Student: The target is a DUF1508 domain-containing protein from Marinilabiliaceae: MKFVISKKSEGAYQFFLKNAENKPVLWSPRFATKNQCLDGIAHLRRHVQAEPTFDKWQTDSGRYVFHLKSNDGHLLAMSAPFGSKFECVRHISEVKENISSEIEGDVSY
The starting antibody Fv is: VH: QVQLQESGPGLVKPSQTLSLTCSFSGFYDPNDINIIGWIRQPSGKGLEWLAHIDDEDDKYYNPSLKSRLTISKDTSKNQVSLKITSVTAADTAVYFCAHSSSPTGALDYWGQGTLVTVSS VL: DIQMTQSTSSLSASVGDRVTITCRASQSVRNMLNWYQQKPGKAVKLLIYYANILESGVPSRFSGSGSGTDYTLTISSLQQEDFATYFCQQSHSYPFTFGQGTKLEIK

Modelled complex:
């Protein structure tokens, strides 16, 4: 896995955690600057390495998600929707094992 | 950035099928979730969500209208279409298309809306 | 369906005022709560998503708070361009639903 930072537009940056197939498994909120986005990755790493709480639930019929929130309730990252609870829990484990993944270079499109 | 424009018939007679098209343009980030949906607003009233379609062609409909709604996407034309069958005066509204780029389901881009009037 | 209630349909305020708009969900929406601004002749604009995250390009005088079923939008110092209709919307469960709107008018 690796972190990827994307410039969405002027004043909008977002990071992703991508699997080996280059598919995002985590989405961040949008940040105004690249430095804030980098700080977001650092904050997410510290949160997961301490005592992370994965807030997971069913959002609609047959789909499951998890969110990572800071202690004060700010969103750090969110998952894709999963078709099963088992798949959701499996991805939580993968995120925990891969949270120290390297940051790929800046990608602007 | 994503830009959205609705087009529709303006006037439709009762019992006919209402057809709407949303044309979208802008940067398509391969990392985004791209969900395009339809919302309507009758004059002086609130907003009503109608349908969404995502990048995997999964479709979601408002259950109160589901039997009358069809959403489809043509990615070669950058268009999303909505059909509403058997329209009545209750279907008179401004129709918006809107876009969500994340699992939050927040609608981060909206079109300006198109008025559809159902009248004899 | 999750019903979204904005108890106030209209508010009068002056430039410089602090304004609070409330939204209540019929069941917990787990911060999947978004705020929009609507002006006549303009596209609807996302202000706040996930209860408290400011959308890019939105002035910092806008903020969101709340959890569970009770949410608020706050404008810390009202500007002339902020007179509009504000809607909350839940994106926790289909069908997505909106509050009725709160029209913010000049006093």
């Amino acid at each position: 896995m690796k972190f990827v930072i994307s410039k969405k537009s002027e004043g909008a940056y977002q990071f992703f955690l991508k699997n080996a197939e280059n598919k995002p498994v985590l989405w961040s909120p949008r940040f105004a600057t690249k430095n804030q986005c980098l700080d977001g990755i650092a904050h997410l790493r510290r949160h997961v390495q301490a005592e992370p709480t994965f807030d997971k639930w069913q959002t609609d019929s047959g789909r499951y998600v998890f969110h990572l929130k800071s202690n004060d309730g700010h969103l750090l990252a969110m998952s894709a929707p999963f078709g099963s609870k088992f798949e959701c829990v499996r991805h939580i484990s993968e995120v925990k094992e891969n949270i120290s993944s390297e940051i790929e270079g800046d990608v602007s499109y | 950035q994503v830009q959205l424009q609705e087009s529709g018939p303006g006037l439709v007679k009762p019992s006919q099928t209402l057809s709407l098209t949303c044309s979208f343009s802008g940067f398509y980030d391969p990392n985004d979730i791209n969900i395009i949906g339809w919302i309507r607003q009758p004059s002086g009233k609130g907003l009503e969500w109608l349908a969404h379609i995502d990048d995997e062609d999964d479709k979601y409909y408002n259950p109160s209208l589901k039997s009358r709604l069809t959403i489809s996407k043509d990615t070669s034309k950058n268009q999303v279409s909505l059909k509403i069958t058997s329209v009545t005066a209750a279907d008179t509204a401004v129709y918006f298309c809107a876009h969500s780029s994340s699992p939050t389901g927040a609608l981060d881009y909206w079109g300006q809306g198109t008025l559809v009037t159902v009248s004899s | 369906d999750i019903q979204m209630t904005q108890s106030t349909s209209s508010l009068s305020a002056s430039v410089g005022d602090r304004v609070t708009i409330t939204c209540r969900a019929s069941q917990s929406v787990r911060n999947m709560l978004n705020w929009y601004q609507q002006k006549p002749g303009k596209a609807v604009k996302l202000l706040i998503y996930y209860a408290n995250i400011l959308e890019s390009g939105v002035p910092s005088r806008f903020s969101g708070s709340g959890s569970g079923t009770d949410y608020t939008l706050t404008i810390s110092s009202l500007q002339q361009e902020d007179f509009a209709t504000y809607f909350c919307q839940q994106s926790h469960s289909y069908p997505f639903t909106f509050g009725q709107g709160t029209k913010l008018e000049i006093k």
Where do they meet?

Tutor: Mostly along the target's strands, where Trp27, Trp57 and Met78 offer packing surfaces, and Lys8, Arg30 and Asp55 offer charges. Every structure and outcome here is computed rather than measured. Numbering is sequential along each chain. Antibody residues are marked heavy or light, and the rest are the target's.

Student: What does light N31R do?

Tutor: Light Asn31, in CDR-L1, only grazes Gly73. The mutant ranks worse than its parent, the best design so far. It has no reliably predicted pose, so the cause is unclear.

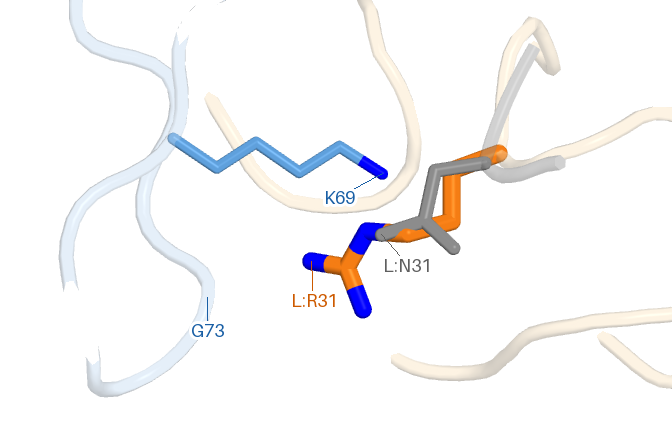
Light N31R near Lys69 and Gly73, with the old side chain gray, the new one orange and target residues blue. These views use one predicted model apiece and draw its polar contacts as dashes; only those that persist from model to model count as bonds in the text.

Student: And heavy F27Y + heavy D108A + light R30K?

Tutor: Heavy Phe27 rests on Tyr109, heavy Asp108 pairs with Arg30, and light Arg30 forms a salt bridge with Asp55 while lying against Trp57. This combination is inferior by the score. Its pose is uncertain; disrupted salt bridges may matter, but no single mutation can be blamed.

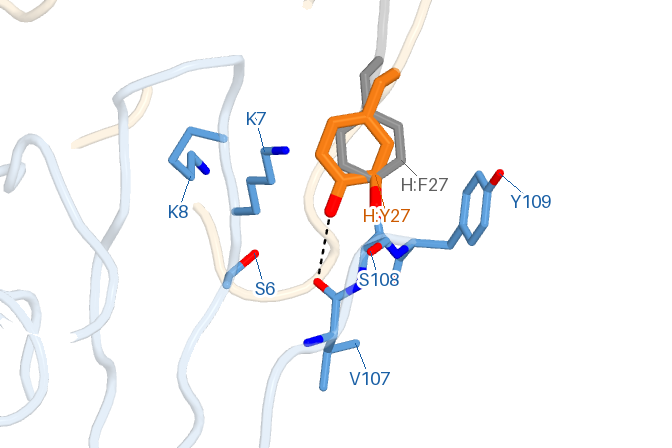
Heavy F27Y near Lys7, Lys8 and Tyr109.

Student: What about heavy T104D?

Tutor: Heavy Thr104, in CDR-H3, sits against Met78. The mutant ranks far better and becomes the parent. Aspartate still touches Met78, while Arg30 gains packing from light Tyr49 and loses its bonds to heavy Ser101 and heavy Asp108. These contacts do not explain so large a gain.

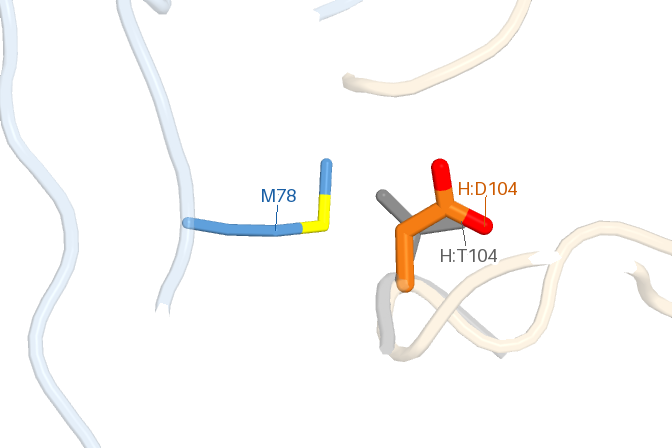
Heavy T104D beside Met78.

Student: Light R30V?

Tutor: That replaces the CDR-L1 arginine touching Asp55 and Trp57. It ranks far worse, and no dependable pose emerges. Valine probably lacks both the charge and the reach for these partners.

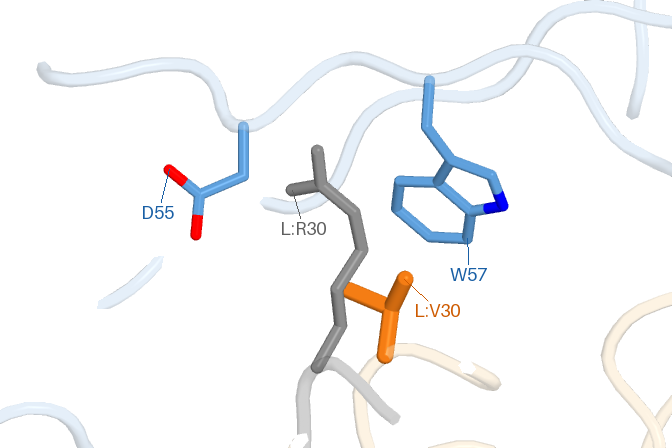
Light R30V with Asp55 and Trp57.

Student: How does light E55I fare?

Tutor: Light Glu55, in CDR-L2, makes a salt bridge with Arg30. By the score, the mutant is inferior. Isoleucine hardly reaches Arg30, the pose shifts, and heavy Asp29 loses its bridge to Lys8. Despite new contacts from CDR-H1, removing the acid beside that arginine seems costly.

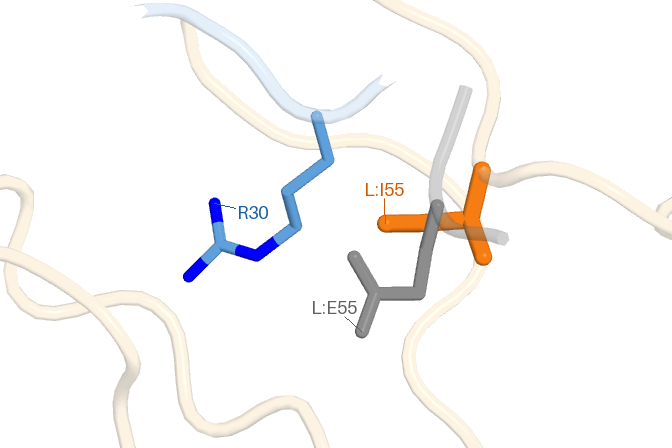
Light E55I beside Arg30.

Student: And light H92K?

Tutor: Light His92, in CDR-L3, leans on Trp57. This one ranks worse. Lysine only brushes the tryptophan, and heavy Asp29 loses its bonds to Ser6 and Lys8. A flat ring probably fits the indole better than a flexible, charged chain.

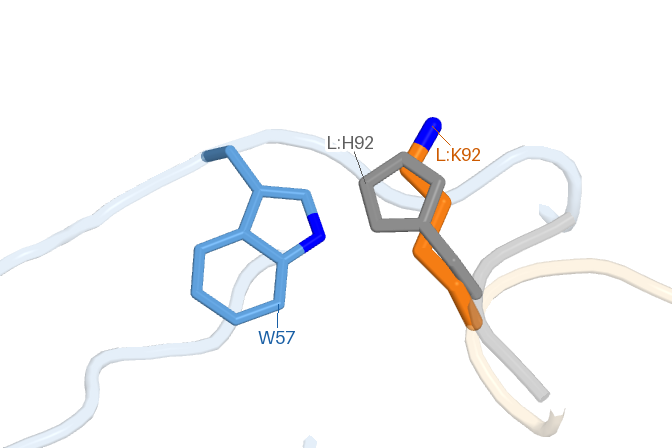
Light H92K beside Trp57.

Student: What about light H92R?

Tutor: It replaces the same histidine on Trp57 and ranks far worse. The pose is unresolved, but the result fits a preference for a compact ring over a long cation.

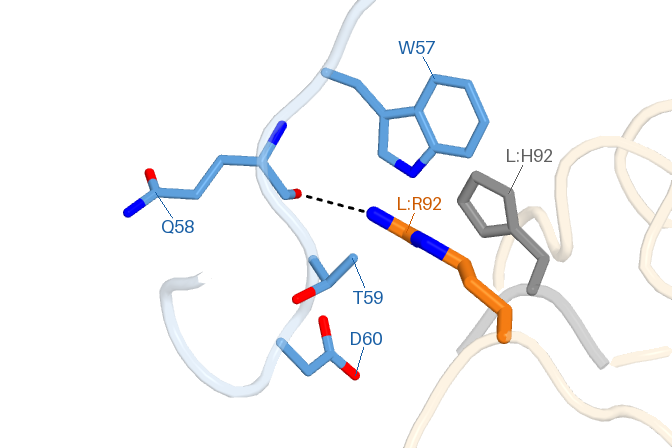
Light H92R near Trp57, Gln58, Thr59 and Asp60.

Student: Heavy D55L?

Tutor: Heavy Asp55, in CDR-H2, has no lasting target contact. The mutant is superior by the score and is carried forward. Leucine grazes Pro24, heavy Glu56 pairs with Lys23, and heavy Asp32 takes over contacts with Ser6 and Phe16 from its neighbours. The benefit may come from these surrounding adjustments, since leucine itself touches so little.

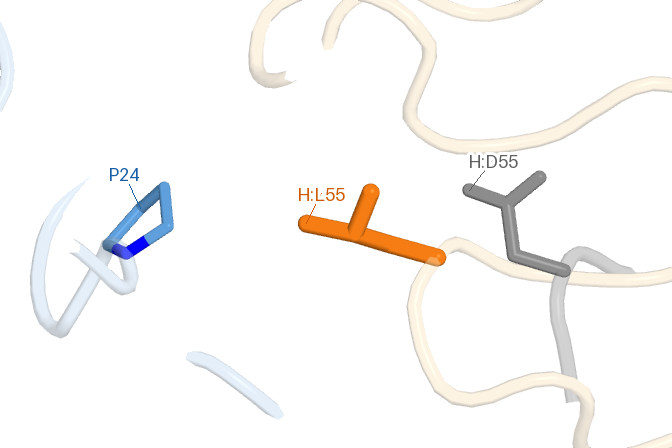
Heavy D55L beside Pro24.

Student: What happens with heavy Y28L?

Tutor: Heavy Tyr28, in CDR-H1, lies against Tyr109. The mutant ranks about level, so the parent stays. Leucine settles on Lys7 instead, apparently trading one contact for a comparable one.

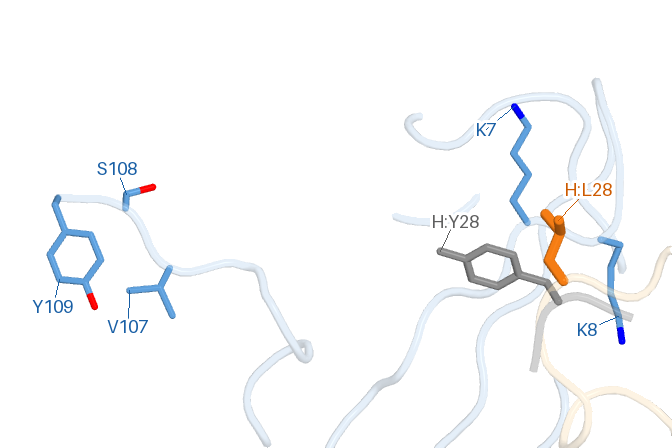
Heavy Y28L near Lys7, Lys8 and Tyr109.

Student: And light Y94T?

Tutor: Light Tyr94, in CDR-L3, just skims Ser61. The mutant ranks better and is the new parent. Threonine hydrogen-bonds to Asp60, partly through backbone, while light Ser93 loses its bond there. CDR-H2 also gains packing on Trp27, Ser61 and Arg63. A smaller polar residue may let this target loop approach more closely.

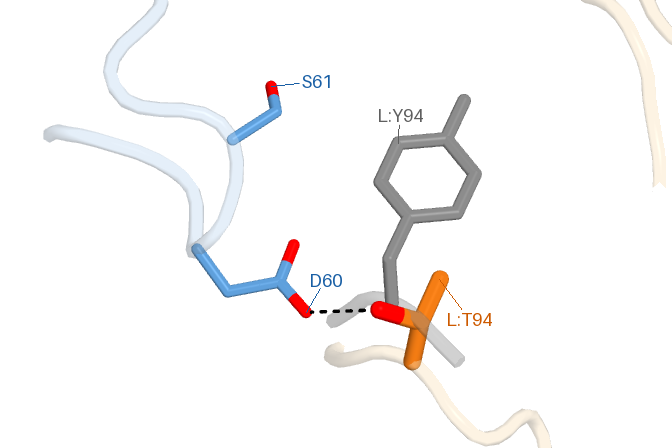
Light Y94T with Asp60 and Ser61.

Student: What of heavy Y60R + heavy S102G + heavy L107F?

Tutor: Heavy Tyr60 touches and hydrogen-bonds to Ser61. Heavy Ser102 bonds to Gln14 and touches Met78, while heavy Leu107 has no stable contact. Together the mutations are superior by the score, and all are kept. The arginine lies against Arg63 despite their like charges, the glycine lightly touches Gln14, Trp27 and Arg30, and the phenylalanine finds no steady partner. Heavy Asp32 gains contacts with Ser6 and Phe16, while light Thr94 loses its backbone bond to Asp60. Glycine may help CDR-H3 settle, but the contributions cannot be separated.

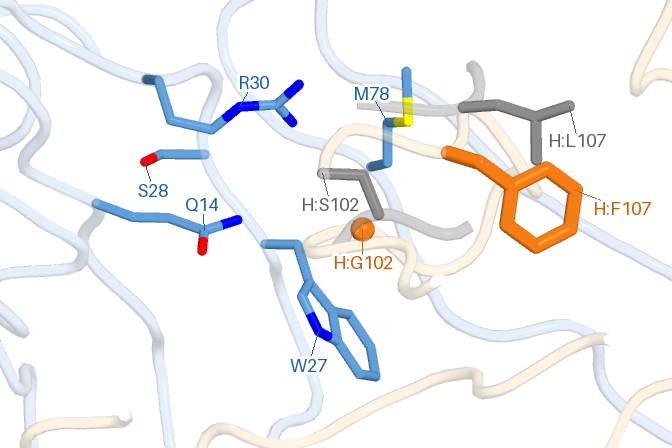
Heavy S102G + heavy L107F, with Gln14, Trp27, Arg30 and Met78.

Student: Light Y49N?

Tutor: Light Tyr49, a framework residue, lies across Pro29 and Arg30 and hydrogen-bonds to the backbone of Arg30. The mutant ranks worse. Asparagine keeps no steady contact, probably because it is too short.

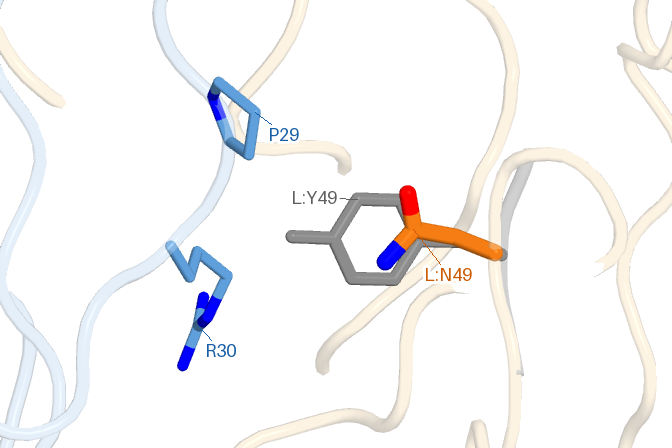
Light Y49N with Pro29 and Arg30.

Student: How about heavy N34L?

Tutor: Heavy Asn34, in CDR-H1, rests on Trp27. The mutant is inferior by the score. Leucine loses that contact and heavy Asp32 loses its salt bridge to Lys18, although light Thr94 bonds to Asp60 again. The small polar residue may support a loop shape that leucine disturbs.

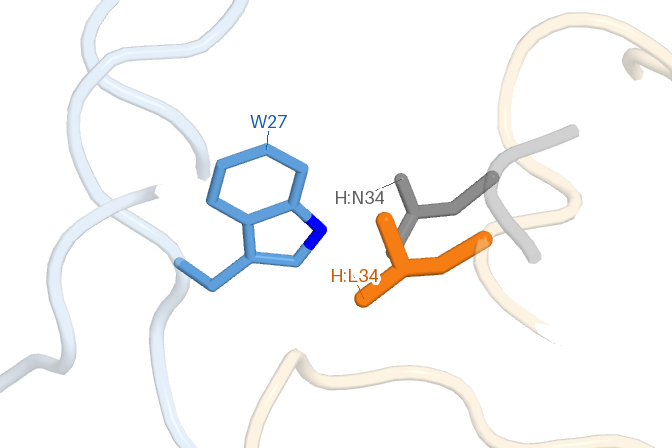
Heavy N34L beside Trp27.

Student: And heavy P103V + light R30L + light S56F?

Tutor: Heavy Pro103 nestles against Trp27, Met78 and Ser79. Light Arg30 holds Asp55 and Trp57, and light Ser56 bonds to the Gly11 backbone and touches Ala12. The mutant ranks far worse, with no trustworthy pose. Losing light Arg30 could suffice, given the valine result, but the other mutations may contribute.

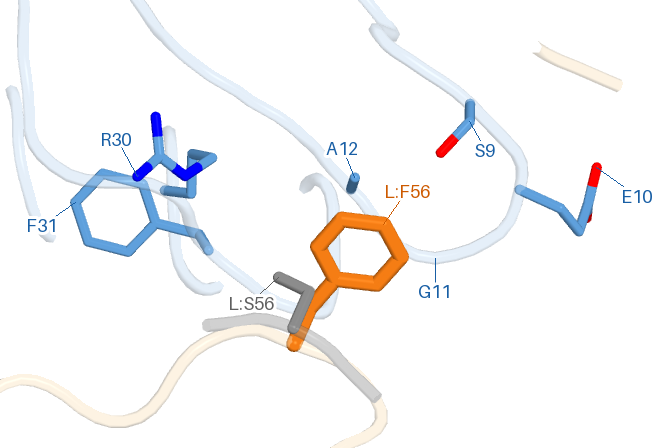
Light S56F near Gly11, Ala12 and Arg30.

Student: What does light Y49I do?

Tutor: It replaces the tyrosine covering Pro29 and Arg30. By the score it is far inferior. Isoleucine merely grazes Pro29, heavy Ser101 loses Gln14 and Arg30, and light Tyr50 leaves Met78. With asparagine also falling short, this position seems to need tyrosine's combination of reach, ring and hydroxyl.

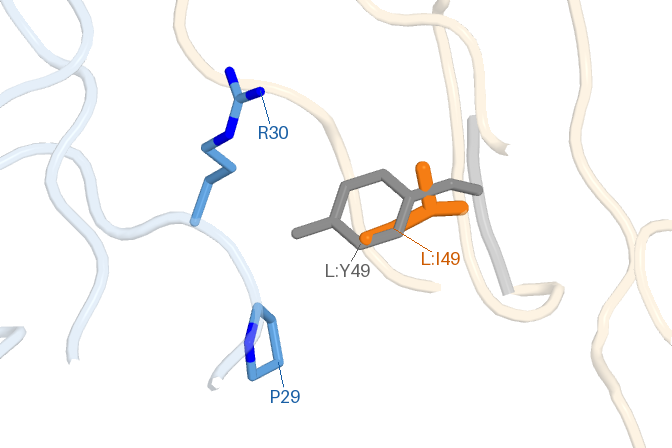
Light Y49I with Pro29 and Arg30.

Student: And heavy L55D + heavy G102T + heavy D104T?

Tutor: In the parent, heavy Leu55 sits on Pro24, heavy Gly102 skims Gln14, Trp27 and Arg30, and heavy Asp104 touches Met78. The mutant ranks far worse. Heavy Asp55 loses contact, heavy Thr102 brushes Gln14, and heavy Thr104 stays on Met78. The pose shifts, and heavy Asp32 leaves Ser6 and Phe16. Reversing two earlier gains is a likely cause, though heavy Thr102 may add to it.

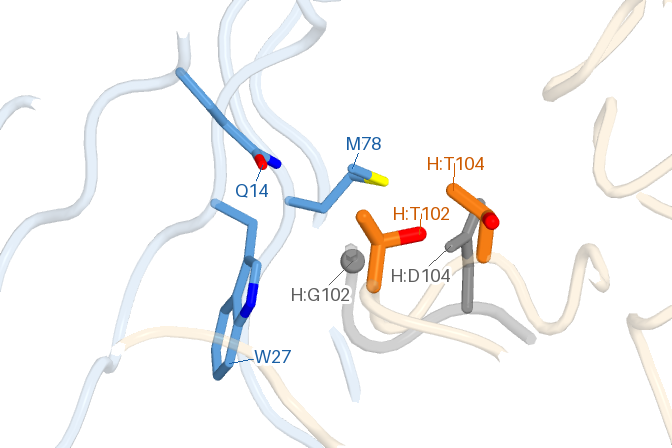
Heavy G102T + heavy D104T, with Gln14, Trp27 and Met78.

Student: Which design is best overall?

Tutor: The one carrying heavy D55L + Y60R + S102G + T104D + L107F and light Y94T: VH: QVQLQESGPGLVKPSQTLSLTCSFSGFYDPNDINIIGWIRQPSGKGLEWLAHIDLEDDKRYNPSLKSRLTISKDTSKNQVSLKITSVTAADTAVYFCAHSSGPDGAFDYWGQGTLVTVSS VL: DIQMTQSTSSLSASVGDRVTITCRASQSVRNMLNWYQQKPGKAVKLLIYYANILESGVPSRFSGSGSGTDYTLTISSLQQEDFATYFCQQSHSTPFTFGQGTKLEIK
It ranks far better than the start, and its interface is predicted with confidence.

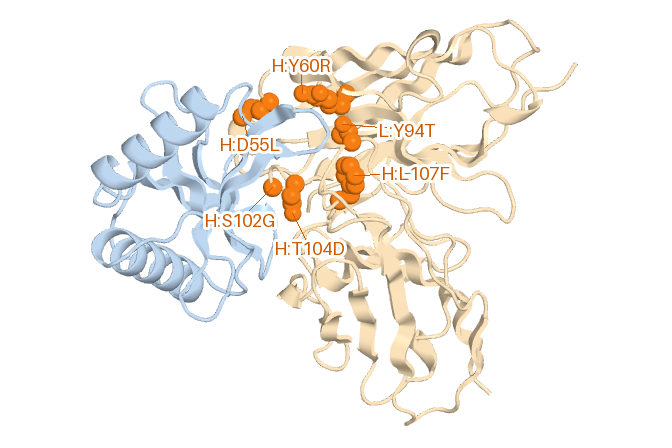
The final complex, with the target pale blue, the binder pale orange and the mutated side chains as orange spheres.

Student: So what does this target want from a binder?

Tutor: Around Pro29 and Arg30, the predictions favor a tyrosine at light 49 and an acid at light 55. Around Asp55 and Trp57, they favor the long, positive light Arg30 and the ring of light His92. In the model, heavy Asn34 and heavy Pro103 cover Trp27, light Tyr50 lies on His67, Leu75 and Met78, and heavy-chain acids pair with Lys18, Lys23 and Arg63.

They also favor aspartate at heavy 104, leucine at heavy 55 and a small polar threonine at light 94. The mutations at heavy 60, 102 and 107 are supported only as a set, and heavy 28 tolerates leucine. They disfavor long cations at light 92, shorter side chains at light 49, leucine at heavy 34, and aliphatic replacements for the salt bridges at light 30 and light 55.